# A minibinder against PLAT domain-containing protein 2

Target, PLAT domain-containing protein 2 from Mesangiospermae: MATNSDVALAEQKCTYTINVKTGTRADSGTDAIIGIVLADKSGDYIEIKDLVSWGGKMPAGHDYFENGNLDIFSGTERWLPGPVCLMRLNSDNSGYKPGWYVEYVDVTKSKTGSVSEHQLFTVEQWLAVDEPPYQLYAERSV

Starting binder, 65 residues: QTKEEKKEKLLEKAQEYLEKYRKAVKKAKEAEKKGDKEKTSKKDGPISHALFMMRLVFLQLKKLQ

Folding the sequences together gives this model.
């Protein structure tokens, strides 16, 4: 029958590792605050308002989202029941020359005793007010 | 707990995002009148966020059918 952990499975946590690749063209990097929403097919989601403060894993003093960086973020959030298939990136456009060209976001969802789930989101877009498509966000679905 | 309780909470959340959408649209129109490109771009972000989140809530509501 139902075990004492059936309710806990609905509230279970897991580790999300989010790798973000900044482009190599001139001025691709940003000092802006970057956030992301990740969701599964049923619309269950996690929202990270500031990737650096949430789970930046680069060495101390590292400049996140600089030209050409592959930045690694990791943190514990609720377990999304389905595979991650929807993503919204956003920039708050703060800082000097805040435009950001992002190549991809690579998401791994892992939990002890389970096979990791992986999803690549190809972005290849400026998040900037002065570069096409002139918007501070990107949304992708797979 | 119950299907109806989950549906009611999701409908409340959808209305929350609808109100955020309405406020974001109002702020974007105010910024456009002033010719403030930076404020206009920031308001496009909140509009798209509210719409994206409402889509997620509607997917959850659809699952409950």
């Amino acid at each position: 029958m139902a075990t004492n952990s059936d309710v806990a499975l609905a509230e279970q946590k897991c580790t999300y590792t989010i790798n973000v690749k900044t482009g190599t063209r001139a001025d691709s990097g940003t000092d802006a605050i970057i956030g992301i929403v990740l969701a599964d097919k049923s619309g269950d989601y996690i929202e990270i308002k500031d990737l650096v403060s949430w789970g930046g894993k680069m060495p101390a003093g590292h400049d996140y989202f600089e030209n050409g960086n592959l930045d690694i973020f990791s943190g514990t959030e609720r377990w999304l029941p389905g595979p991650v298939c929807l993503m919204r990136l956003n920039s708050d456009n703060s800082g000097y020359k805040p435009g950001w060209y992002v190549e991809y976001v690579d998401v791994t969802k892992s939990k002890t005793g389970s096979v990791s789930e992986h999803q690549l989101f190809t972005v290849e877009q400026w998040l900037a007010v002065d570069e096409p498509p002139y918007q501070l966000y990107a949304e992708r679905s797979v | 707990q119950t299907k109806e309780e989950k549906k009611e909470k999701l409908l409340e959340k959808a209305q929350e995002y609808l109100e955020k959408y309405r406020k974001a649209v109002k702020k974007a129109k105010e910024a456009e009148k002033k010719g403030d490109k930076e404020k206009t771009s920031k308001k496009d972000g909140p509009i798209s966020h509210a719409l994206f989140m409402m889509r997620l809530v509607f997917l959850q509501l659809k699952k409950l059918q």

The site consisted of target strands and their adjoining loops. The strands presented the nonpolar V37, A39 and L86, the aromatic Y45 and Y137, and the charged E47, R88 and E139. The binder laid its second helix across them, from the target's loop residue V129 at one end to its S42 and G43 at the other.

All structures and binding outcomes described here were computed by a predictive model, and none was measured. Each candidate carried one mutation and was compared with the incumbent, the best design up to that point.

## F52M

Replacing F52, in the binder's second helix, with methionine made predicted binding much weaker. The phenylalanine had rested against target V37, R88 and E139, and methionine reached the same residues, so the contacts alone did not explain the loss. A flexible chain may have covered this surface less well than a flat, rigid ring.

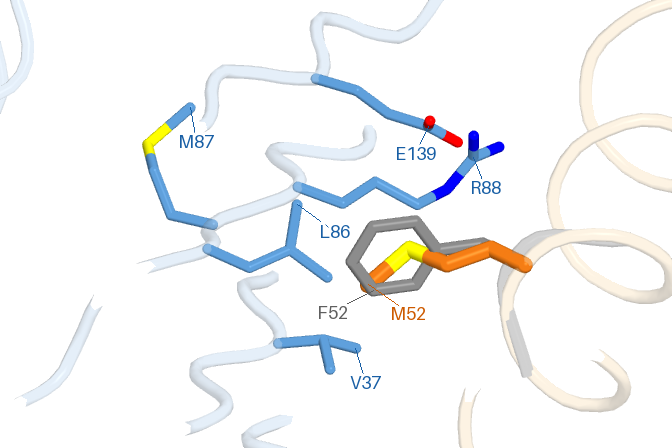
F52M, with the old side chain in gray, the new one in orange, and target V37, L86, M87, R88 and E139 in blue. Dashes in these pictures mark polar contacts in a single prediction; the text follows the consensus of the predictions, so the two can differ.

## Q60H

Near the end of the same helix, Q60H was predicted to destabilize the complex severely. The binder's glutamine had lain against target G43 and hydrogen-bonded to its backbone. Histidine preserved a backbone-to-backbone hydrogen bond with target S42 but lost the interactions with G43. Its ring probably could not place a polar group where the glutamine amide had reached.

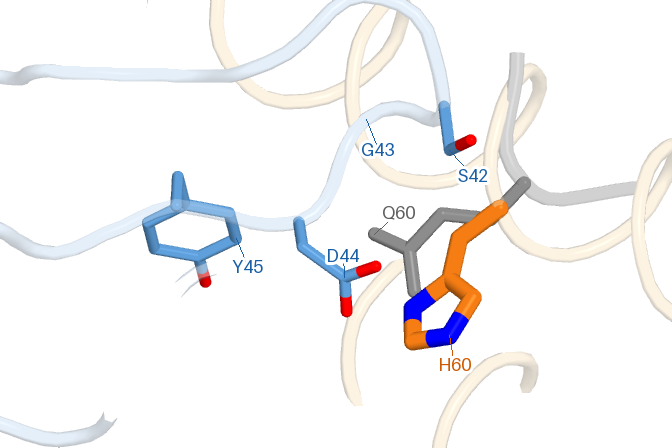
Q60H beside target S42, G43, D44 and Y45.

## F52Y

The F52Y mutation was predicted to be harmless, though it offered no advantage and was not kept. Like phenylalanine, tyrosine met target V37, R88 and E139. Set beside the methionine result, this suggested that the aromatic ring mattered and that an added hydroxyl made little difference.

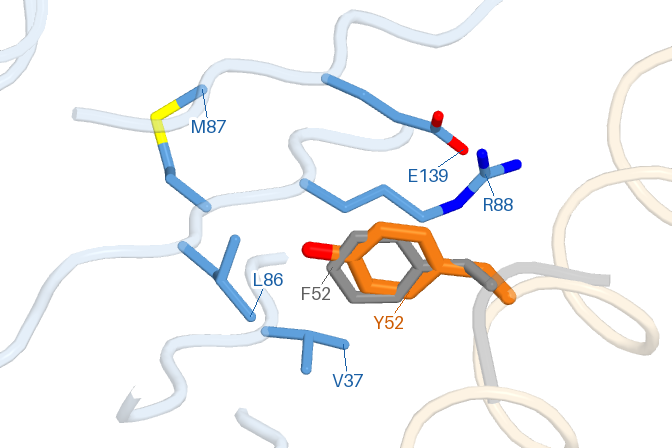
F52Y with target V37, L86, M87, R88 and E139.

## F52Q

Glutamine at binder position 52 was predicted to impair binding greatly. No reliable arrangement of the complex emerged, so the fate of the contacts with target V37, R88 and E139 could not be traced. A flexible, polar amide was presumably a poor substitute for the broad nonpolar face of a ring.

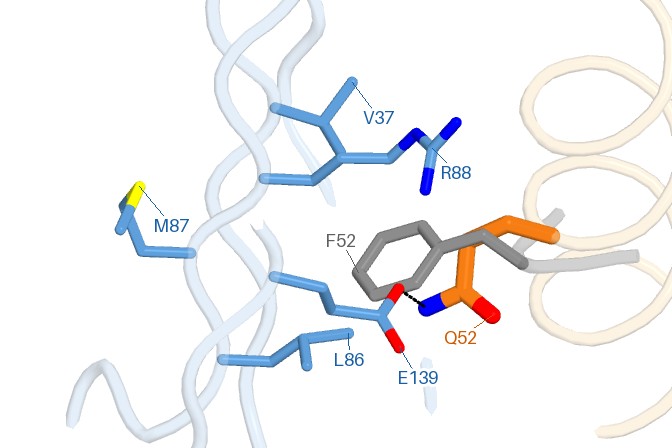
F52Q shown with target V37, L86, M87, R88 and E139.

## L56V

Predicted binding was weaker when binder L56, one helical turn beyond F52, became valine. Leucine had touched target A39, G43 and Y45, whereas valine reached only G43 and Y45. Both side chains are hydrophobic, so the likely cost lay in the shorter reach, perhaps compounded by valine's lower preference for helices.

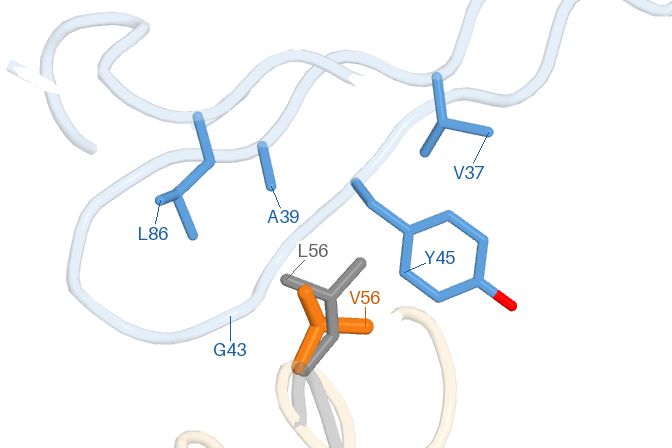
L56V among target V37, A39, G43, Y45 and L86.

## Q60P

The Q60P candidate had far weaker predicted binding than the incumbent. Proline only grazed target S42 and G43, without glutamine's hydrogen bonds, and binder K63 also lost contact with S42. A new salt bridge between binder R55 and target E139 did not make up the difference. Proline lacks a hydrogen-bond donor and may also have distorted the end of the helix.

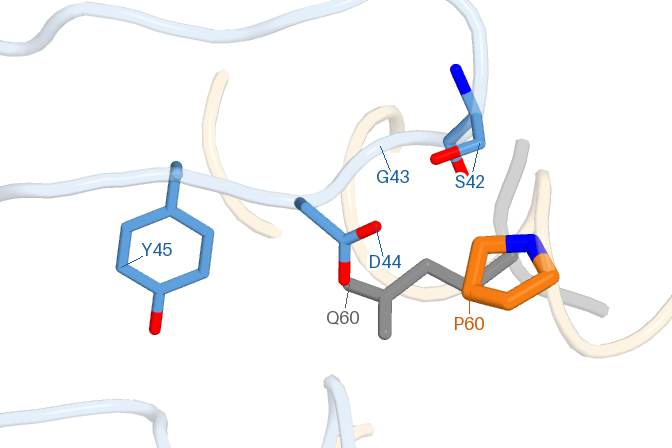
Q60P next to target S42, G43, D44 and Y45.

## K13F

In the binder's first helix, K13F left predicted binding essentially unchanged. Lysine had only brushed target Y45, and phenylalanine found no lasting partner on the target. The added hydrophobic surface apparently lay too far from the site to be useful.

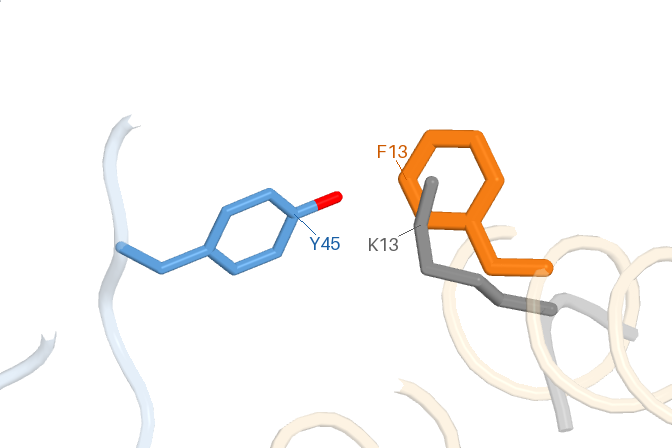
K13F and target Y45.

## M53R

Arginine in place of M53, on the binder's second helix, was predicted to be harmful. Methionine had lain against target V37 and Y45. Arginine exchanged those contacts for a salt bridge with target E47, while binder H49 lost its hydrogen bond to that glutamate. The new charge pair seemed to be worth less than the interactions it displaced.

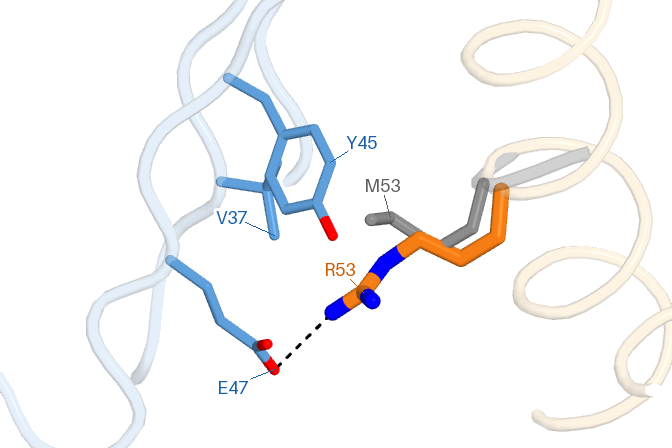
M53R with target V37, Y45 and E47.

## K63D

Reversing a charge near the binder's C terminus with K63D had no appreciable effect on predicted binding. Aspartate touched target S42, as lysine had. This peripheral contact appeared to depend little on the length or charge of the side chain.

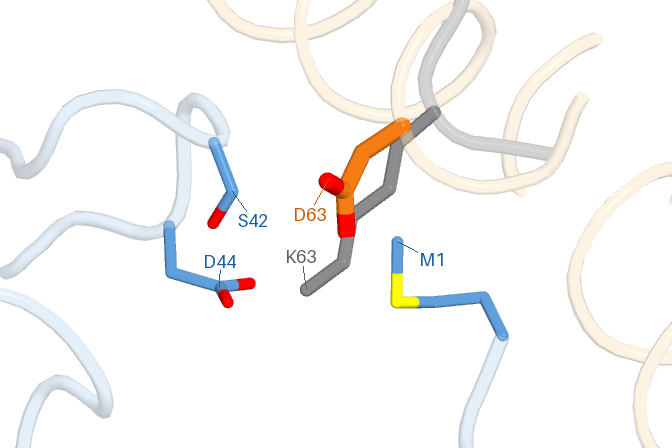
K63D alongside target M1, S42 and D44.

## M53K

M53K was predicted to impair binding, and the starting design remained the incumbent. The binder's new lysine kept methionine's contact with target Y45 and formed a salt bridge with target E47, but no longer touched V37. Binder H49 again lost its hydrogen bond to E47. Both cationic replacements thus suggested that this position was better used for nonpolar packing than for competing over the glutamate.

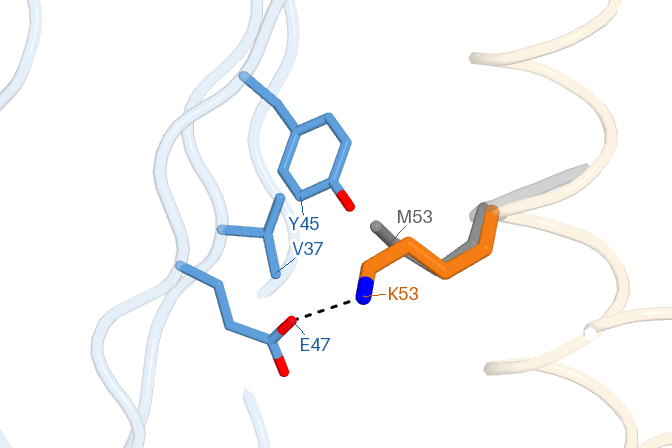
M53K beside target V37, Y45 and E47.

## S41I

Toward the start of the binder's second helix, S41I was predicted to stabilize the complex. Serine had touched only target V129, while isoleucine reached both V129 and Y134, and binder K42 gained a contact with target L136. These loop residues offer aliphatic and aromatic surfaces, which a larger hydrophobic side chain probably buried more effectively. The candidate became the incumbent, and later candidates carried I41.

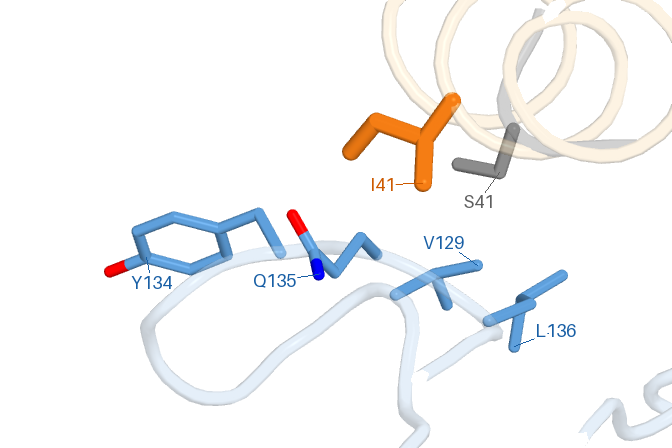
S41I with target V129, Y134, Q135 and L136.

## L56A

Trimming binder L56 to alanine gave weaker predicted binding than that of the new incumbent. Contacts with target G43 and Y45 survived, but the one with A39 disappeared, just as it had with valine. Because alanine suits helices well, the shared loss of reach was a likelier explanation for both results than helix stability.

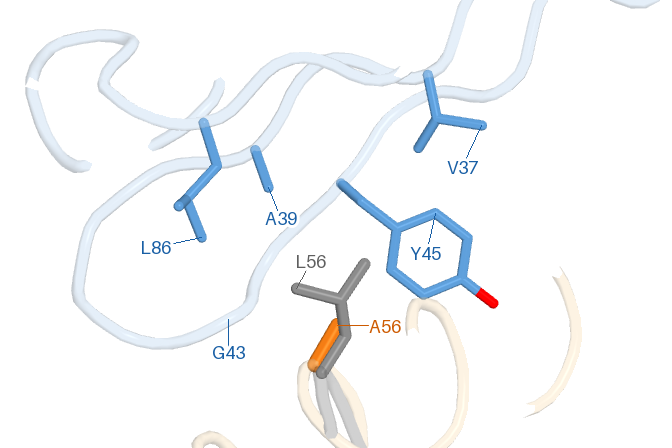
L56A among target V37, A39, G43, Y45 and L86.

## F58R

F58R was predicted to be neutral and was not adopted. Although the position belonged to the binder's second helix, neither phenylalanine nor arginine made persistent contact with the target. That probably explained why so large a change in chemistry was tolerated.

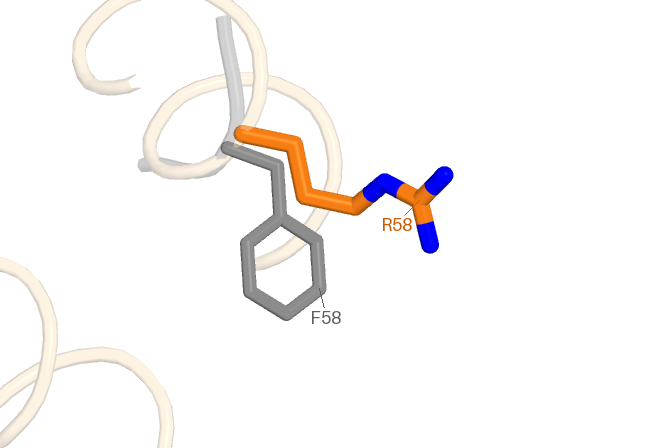
F58R, with no target residue near enough to be drawn.

## D44G

Predicted binding became stronger when the binder's D44, in the second helix, was replaced by glycine. Both residues made only glancing contact with target Y137, so the contacts did not account for the gain. Removing a carboxylate near the interface, or letting the helix adjust locally, might have helped, but either was conjecture. This candidate, S41I+D44G, became the incumbent.

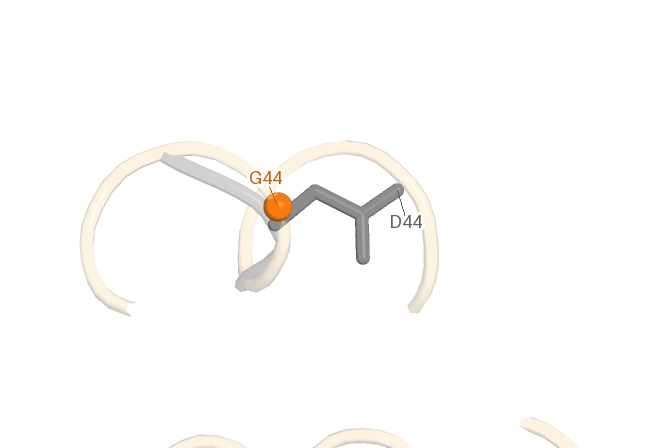
The binder's D44G mutation, with no target residue close enough to appear.

## L56F

Enlarging binder L56 to phenylalanine was predicted to be very harmful. The ring kept leucine's contacts with target A39, G43 and Y45 and added L86, but there were losses elsewhere. Binder F52 gave up a contact it made with target M87 in the incumbent, and target S42 lost both its backbone hydrogen bond with binder Q60 and its contact with binder K63. The bulkier side chain may have wedged the helix away from the surface.

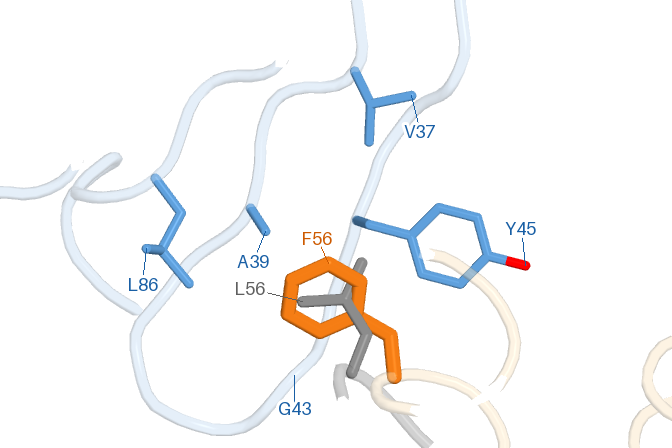
L56F with target V37, A39, G43, Y45 and L86.

## K42M

With methionine replacing binder K42, next to I41, predicted binding stayed about the same. Either side chain lay against target L136, which suggested that lysine's hydrocarbon stem, more than its charge, supplied the contact. Binder E38 gained a hydrogen bond to target N93 without evident net benefit, and the incumbent was retained.

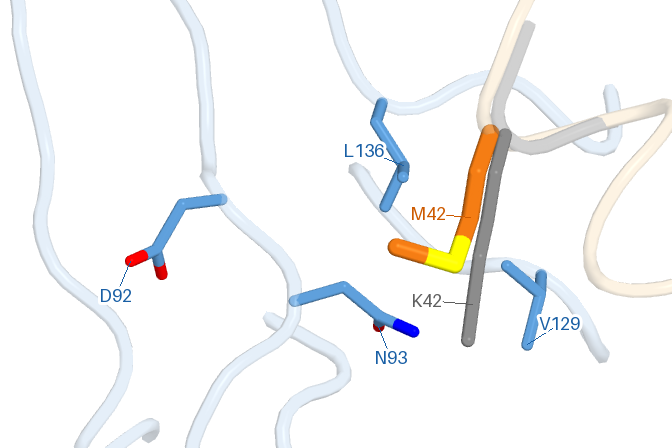
K42M near target D92, N93, V129 and L136.

## R55E

The charge reversal R55E, in the binder's second helix, was predicted neither to improve nor to impair binding. Arginine had only skimmed target L86, and glutamate made no sustained contact. The position seemed to contribute little to recognition, and the mutation was not kept.

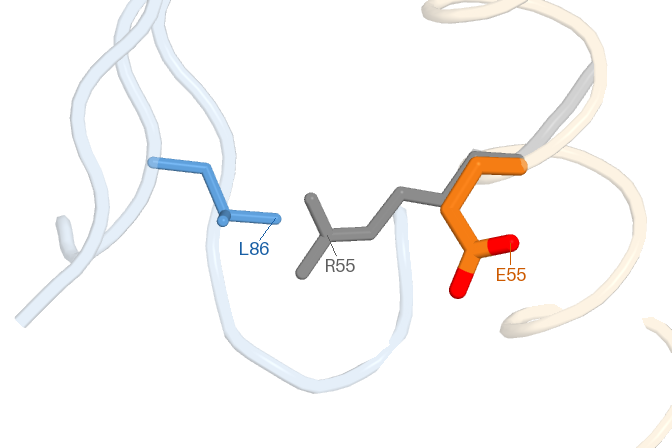
R55E and target L86.

## The final design and what the target wanted

The best design was S41I+D44G, whose predicted binding was far stronger than that of the starting binder and whose interface was modelled with confidence.

Final binder: QTKEEKKEKLLEKAQEYLEKYRKAVKKAKEAEKKGDKEKTIKKGGPISHALFMMRLVFLQLKKLQ

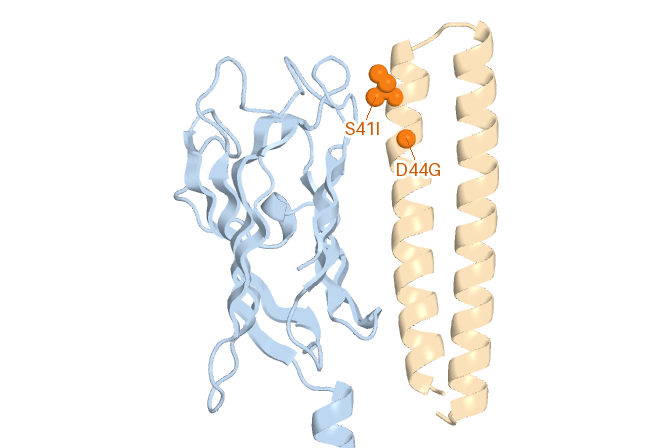
The whole final complex, with the target in pale blue, the binder in pale orange and the side chains that differ from the start as orange spheres.

The predictions favored a helix with a closely fitted hydrophobic center. Binder position 52 needed an aromatic ring, phenylalanine or tyrosine, against target V37, R88 and E139. Position 53 did best with methionine on target V37 and Y45. At position 56, leucine had the preferred size, long enough to reach target A39 without disturbing neighboring contacts.

Polar interactions flanked this center. On one side, binder G45 and S48 hydrogen-bonded to target R88, and binder H49 to target E47, although these positions were never varied. On the other, the predictions favored glutamine at binder position 60, bonded to the backbone of target S42 and G43. Toward the start of the helix they favored a hydrophobic isoleucine at binder position 41, against target V129 and Y134, and, for unclear reasons, glycine at binder position 44.

The binder mutations to avoid, by these predictions, were those that removed the ring at 52, put a positive charge at 53, shrank or enlarged the leucine at 56, or placed histidine or proline at 60. Those tried at 13, 42, 55, 58 and 63 made little difference. New salt bridges or extra packing did not improve predicted binding when they came at the expense of established contacts.